# Fitting a minibinder to an EIIB domain

A leucine flanked by two glycines sits in a loop of our target, a phosphotransferase system EIIB component type 2/3 domain-containing protein from *Paenibacillus larvae*. An 80-residue helical minibinder covers this leucine and the neighboring helix. All structures and binding effects here come from computation, not from experiments.

Target: MDERKGGTSMIRFLVVCTNGLGTSLMIRLNLQTVLAEIGLPADIEHTDVSSVHLYQPEVIIGDDSVVDSIRGRTEAELISLAHVADRAELKQAILASTSIQHVLK

Starting binder: SEENYEDVEISEEEYDQAMEYLDLAIEVLRKQAAEVGEEGEVEREAEKVRANPEKYAKIFVKQYRAGKLDPEELIKKLNQ

Predicted structure:
């Protein structure tokens, strides 16, 4: 029943997008690059809005409309991207994230 | 919703614009994937579009009409 806190410190990202091809993958690929640059190992999954409830991530990343649609329906930290292809925006959001700062110490 | 693209009716001009956008998106994805060694995933996504172009054109047009896409963002990405 109880999980030891020290054994589950890898952070879990869920990328959520309402767009078809491309947008979720763009965010995921940029996220992989940013995480490699800062040396943070993580689990990255992706889903559509209707399936978000099947996951228990620490951080959800999506565009403004996706984040607005799920705000208040999850305990995860929400990262809302104004420009989904903008890696610098994503990196700044990652570095400012409470969840990521907690793991990086 | 994302699943209801089949009810979208699109003009020939909208179809052509959608296919141009999808080509740009795939080029951006290839550039990004090369940085992390995920080229195979992008090529599998590109094959999905080639196999069912009308589906992806309708998804694009639905998202574009909703104001959720910015084609200029993709162009900037290709020029970086």
């Amino acid at each position: 029943m109880d999980e030891r806190k020290g054994g589950t410190s890898m952070i879990r990202f869920l990328v959520v997008c309402t767009n078809g091809l491309g947008t979720s993958l763009m965010i995921r690929l940029n996220l992989q690059t940013v995480l490699a640059e800062i040396g943070l190992p993580a689990d990255i999954e992706h889903t559509d809005v209707s399936s978000v409830h099947l996951y228990q991530p620490e951080v959800i990343i999506g565009d403004d409309s996706v984040v607005d649609s799920i705000r208040g329906r999850t305990e995860a930290e929400l990262i809302s991207l104004a420009h989904v292809a903008d890696r610098a925006e994503l990196k700044q959001a990652i570095l400012a994230s409470t969840s990521i700062q907690h793991v990086l110490k | 919703s994302e699943e209801n693209y089949e009810d979208v009716e699109i003009s020939e001009e909208e179809y052509d614009q959608a296919m141009e956008y999808l080509d740009l998106a795939i080029e951006v994805l290839r550039k990004q994937a090369a940085e992390v060694g995920e080229e195979g995933e992008v090529e599998r996504e590109a094959e999905k579009v080639r196999a069912n172009p009308e589906k992806y054109a309708k998804i694009f047009v639905k998202q574009y009409r909703a104001g959720k896409l910015d084609p200029e963002e993709l162009i900037k990405k290709l020029n970086q």

Each mutant is made from the parent sequence, meaning the best binder so far, and compared with it.

## 1. Val42Lys

Binder Val42 only grazes target Leu25 and Leu29. Does Val42Lys make the binder less sticky? Yes, it is predicted to be far less sticky, and no reliable binding arrangement emerges. A long, charged side chain probably fits badly beside these leucines.

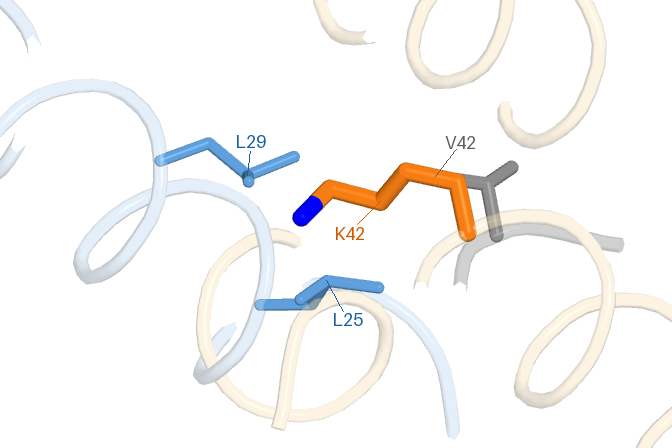
Val42Lys overlaid on the parent's pose near target Leu25 and Leu29, with the old side chain gray, the new one orange and target residues blue. The close-ups each come from a single predicted structure, whose polar contacts are dashed; the text follows the consensus of the predictions, so the two can differ.

## 2. Glu45Phe

Binder Glu45 rests against target Leu21, the loop leucine, and Leu25. What happens to affinity with Glu45Phe? Predicted affinity rises sharply, and this mutant becomes the parent sequence.

The ring lies against target Leu21 and Gly22. Leu21 also changes partners, trading binder Leu22, Val49 and Tyr56 for Ile59, Gln63 and Leu69. An aromatic ring likely suits this greasy spot better than a carboxylate, which prefers water.

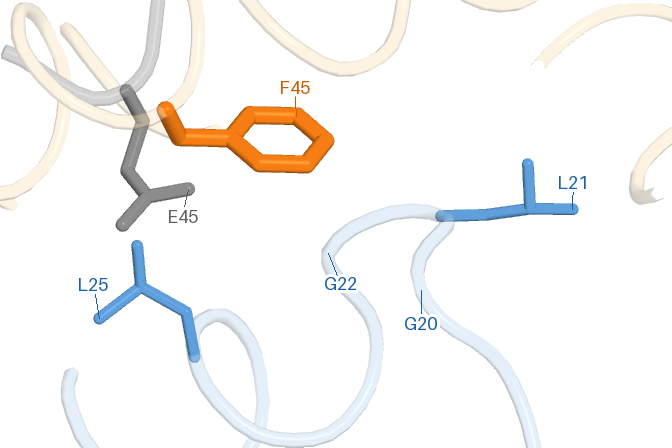
Glu45Phe beside target Gly20, Leu21, Gly22 and Leu25.

## 3. Phe45Val

Binder Phe45 now covers target Leu21 and Gly22. Does Phe45Val gain or lose affinity? It loses a great deal in the prediction, leaving no convincing complex. Valine is hydrophobic too, but probably too short to replace the ring.

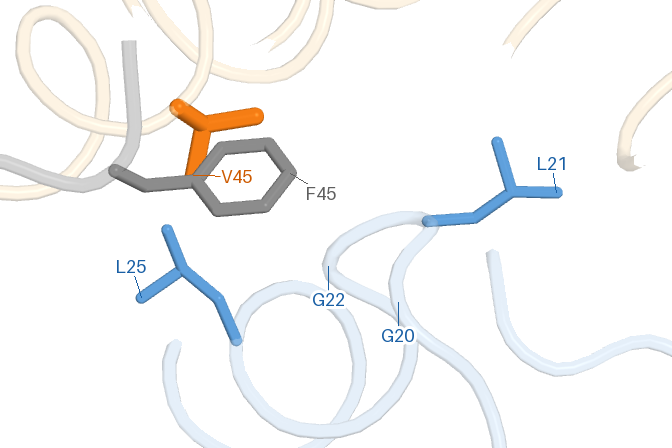
Phe45Val beside target Gly20, Leu21, Gly22 and Leu25.

## 4. Glu38Pro

Binder Glu38 leans on target Leu29. Where does Glu38Pro land relative to the parent sequence? Below it in predicted binding.

Proline makes no lasting target contact. Binder Tyr21 and Leu22 gain contact with target Leu21, but binder Glu35 loses a hydrogen bond to target Thr33. Weaker support along the target helix may explain the drop.

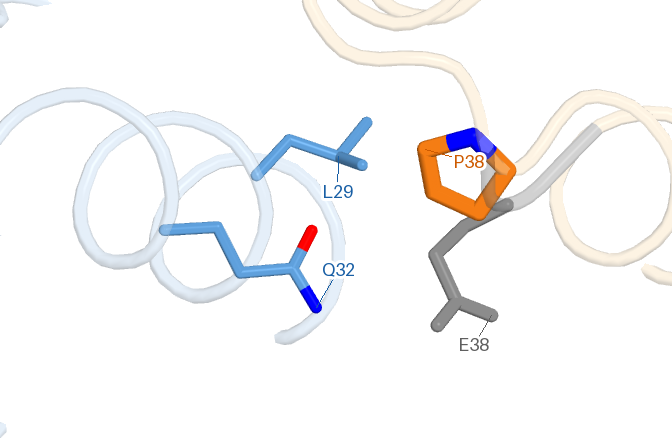
Glu38Pro near target Leu29 and Gln32.

## 5. Phe45Pro

Phe45Pro replaces the binder ring touching target Leu21 and Gly22. Is binding tightened or loosened? Greatly loosened, the model suggests, with no dependable placement on the target. Proline removes the aromatic surface and may also distort the binder's third helix.

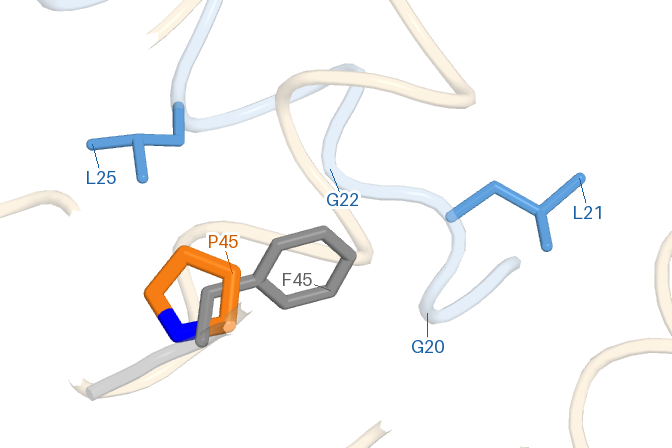
Phe45Pro overlaid on the parent's pose beside target Gly20, Leu21, Gly22 and Leu25.

## 6. Val28Leu/Gln32Leu

Binder Val28 has no stable target contact, while binder Gln32 touches target Leu29 and hydrogen-bonds to Asn30. Would Val28Leu/Gln32Leu bind less well? No, it is predicted to bind better, and both mutations carry forward.

Binder Leu28 reaches target Met26, and binder Leu32 stays against target Leu29. Binder Ala33 and Val36 gain packing with target Leu29 and Thr33, respectively. Broader hydrophobic coverage plausibly outweighs the lost hydrogen bond, though neither mutation can be credited alone.

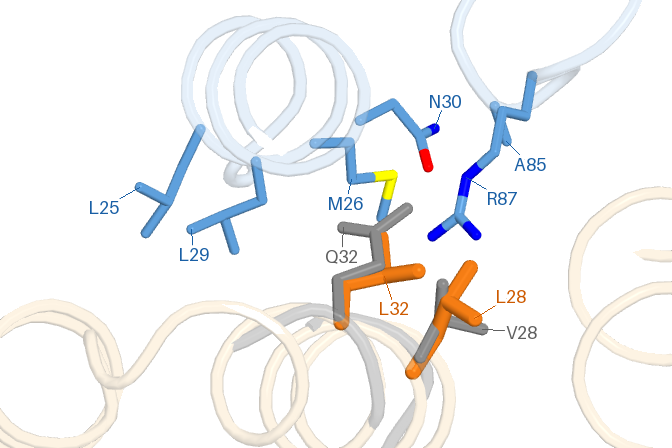
Val28Leu/Gln32Leu with target residues including Met26, Leu29 and Asn30.

## 7. Val36Glu

Binder Val36 nestles against target Gln32 and Thr33. Is the binder less sticky with Val36Glu? Yes, much less, by prediction.

The glutamate still touches Gln32 and hydrogen-bonds to Thr33, while binder Glu35 loses its own bond to that threonine. Binder Glu73 gains hydrogen bonds to the backbone of target Val84 and Ala85. Partly burying a charge may cost more than these bonds repay.

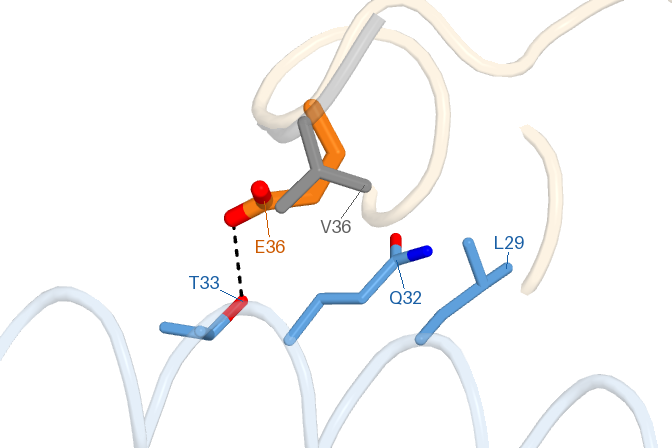
Val36Glu near target Leu29, Gln32 and Thr33.

## 8. Val36Asn

The parent sequence still has Val36 against target Gln32 and Thr33. What does Val36Asn do to affinity? Computed affinity falls.

Asparagine touches target Gln32 and hydrogen-bonds to Thr33 and the Leu29 backbone. This spot seems to prefer nonpolar packing, with a neutral amide costing less than a charge.

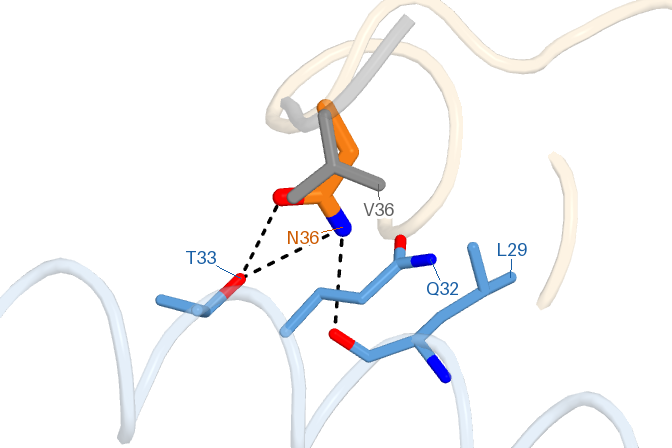
Val36Asn near target Leu29, Gln32 and Thr33.

## 9. Glu38Gln

Glu38Gln removes a binder charge resting on target Leu29. Is affinity gained or lost? Neither, in the prediction, so Glu38 stays.

Glutamine keeps the Leu29 contact that proline lost, suggesting that packing matters more here than charge.

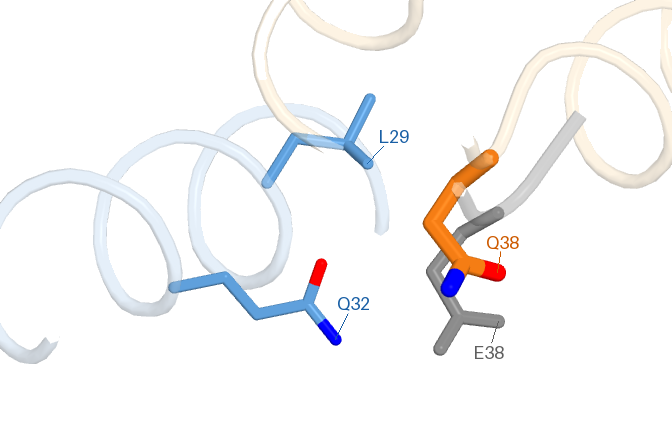
Glu38Gln near target Leu29 and Gln32.

## 10. Leu28Tyr/Glu35Gln

Binder Leu28 touches target Met26, while binder Glu35 hydrogen-bonds to target Thr33 and forms a salt bridge with Arg87. Where does Leu28Tyr/Glu35Gln land? Its predicted binding is below that of the parent sequence.

Tyrosine contacts target Met26 and Ala85 and hydrogen-bonds to the latter's backbone. Glutamine hydrogen-bonds to target Arg87, but the salt bridge and Thr33 bond disappear. Those losses, the bulkier ring, or both could be responsible.

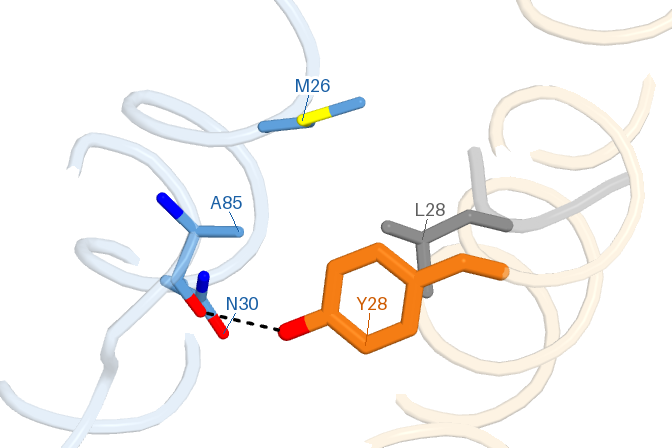
Leu28Tyr near target Met26, Asn30 and Ala85.

## 11. Val36Leu/Val42Met

Binder Val36 meets target Gln32 and Thr33, and binder Val42 brushes target Leu25 and Leu29. Does Val36Leu/Val42Met tighten or loosen binding? Modelled binding loosens drastically, with no trustworthy docked structure.

Both replacements are hydrophobic but larger, so crowding is plausible. Their individual effects cannot be separated.

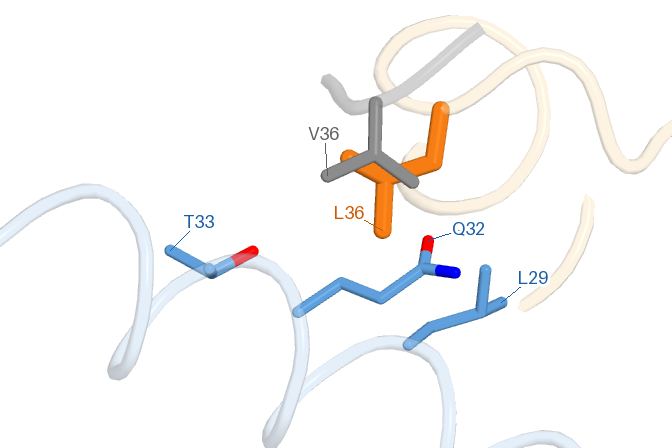
Val36Leu near target Leu29, Gln32 and Thr33.

## 12. Glu3Ser

Glu3, in the binder's first helix, has no persistent target contact. Would Glu3Ser bind less well? No, it is expected to bind about as well, and it is not kept. Serine makes no lasting contact either, which probably explains the indifference.

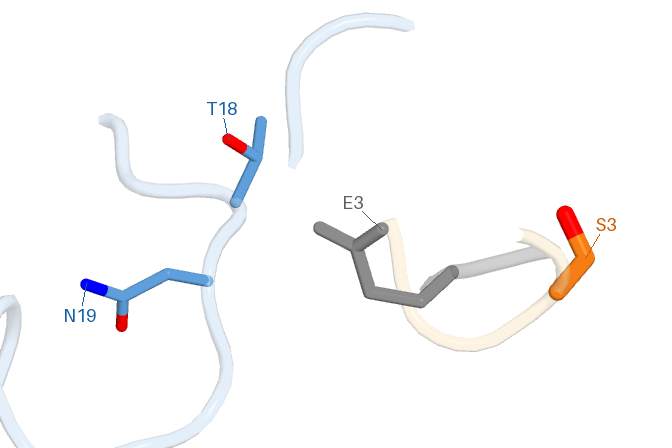
Glu3Ser with target Thr18 and Asn19.

## 13. Glu41Arg

Binder Glu41 lies against target Leu25 and forms a salt bridge with Arg28. Does Glu41Arg make the binder less sticky? No, it is predicted to be about equally sticky, and Glu41 stays.

Arginine packs against both target residues despite bringing like charges together, and binder Glu38 gains packing and a hydrogen bond with target Gln32. These contacts may compensate, or the salt bridge may contribute little.

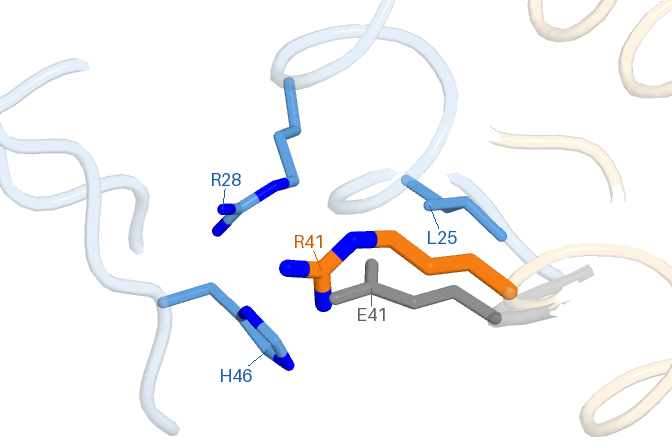
Glu41Arg near target Leu25, Arg28 and His46.

## 14. Lys77Ala

Lys77, in the binder's fifth helix, skims target Ala85 and Asp86. What happens to affinity with Lys77Ala? Predicted affinity rises, and the mutation joins the parent sequence.

Alanine settles against target Ala85. A small, helix-friendly side chain probably fits here more easily than a long, flexible, charged one.

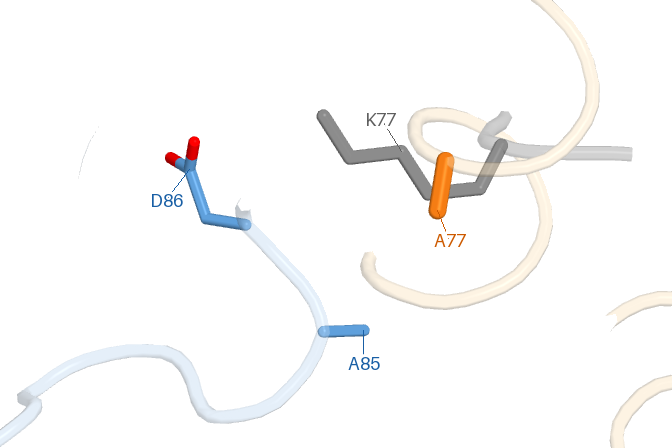
Lys77Ala near target Ala85 and Asp86.

## 15. Gln63His

Binder Gln63 contacts Asn19 in the target loop. Does Gln63His gain or lose affinity? The prediction shows no real change, so Gln63 stays. Histidine touches the same asparagine, suggesting that either polar side chain serves.

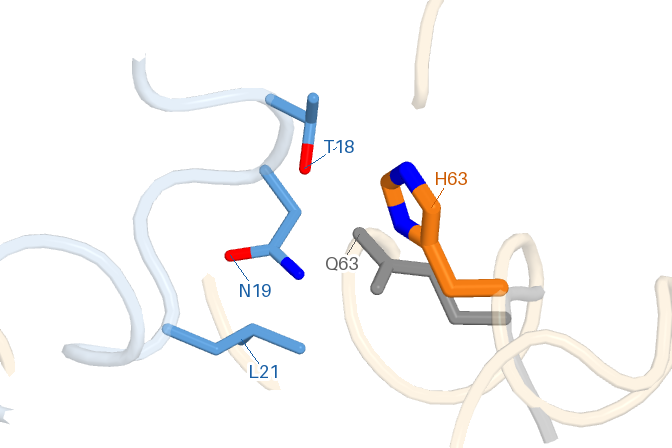
Gln63His near target Thr18, Asn19 and Leu21.

## 16. Ile59Met

Binder Ile59 sits against target Leu21. Where does Ile59Met land relative to the parent sequence? On par in predicted binding, so Ile59 stays. Methionine touches target Gly20 instead, apparently a fair exchange of one loop contact for another.

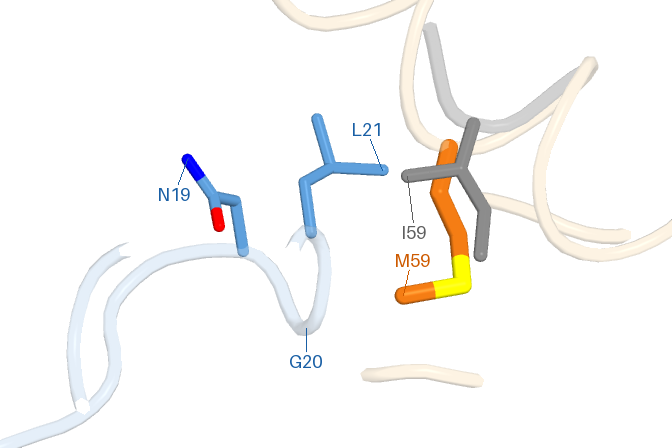
Ile59Met near target Asn19, Gly20 and Leu21.

## What this target wants

The best design carries Val28Leu/Gln32Leu/Glu45Phe/Lys77Ala and is predicted to bind far better than the starting binder.

Final binder: SEENYEDVEISEEEYDQAMEYLDLAIELLRKLAAEVGEEGEVERFAEKVRANPEKYAKIFVKQYRAGKLDPEELIKALNQ

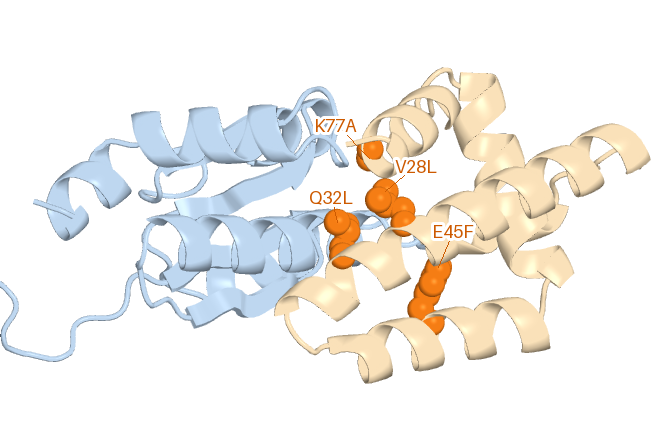
The final complex, with the target pale blue, the binder pale orange and the side chains changed from the start as orange spheres.

The predictions favor a hydrophobic enclosure for target Leu21, built from a large aromatic at binder position 45 along with binder Tyr21, Ile59, Phe60 and Leu69. They also favor binder leucines at 28, 29 and 32 over the target helix's Leu25, Met26 and Leu29.

Compact nonpolar side chains fare best at three other binder positions: valine at 36 and 42, and alanine at 77. Binder Glu35, paired with target Arg87, looks worth keeping, although it is never changed alone. Binder positions 3, 41, 59 and 63 tolerate the replacements tried, and 38 accepts glutamine.

The predictions argue against valine, proline or glutamate at binder position 45, proline at 38, lysine at 42, polar residues at 36, and enlarging 36 and 42 together. On this surface, they favor well-fitted nonpolar packing over extra hydrogen bonds.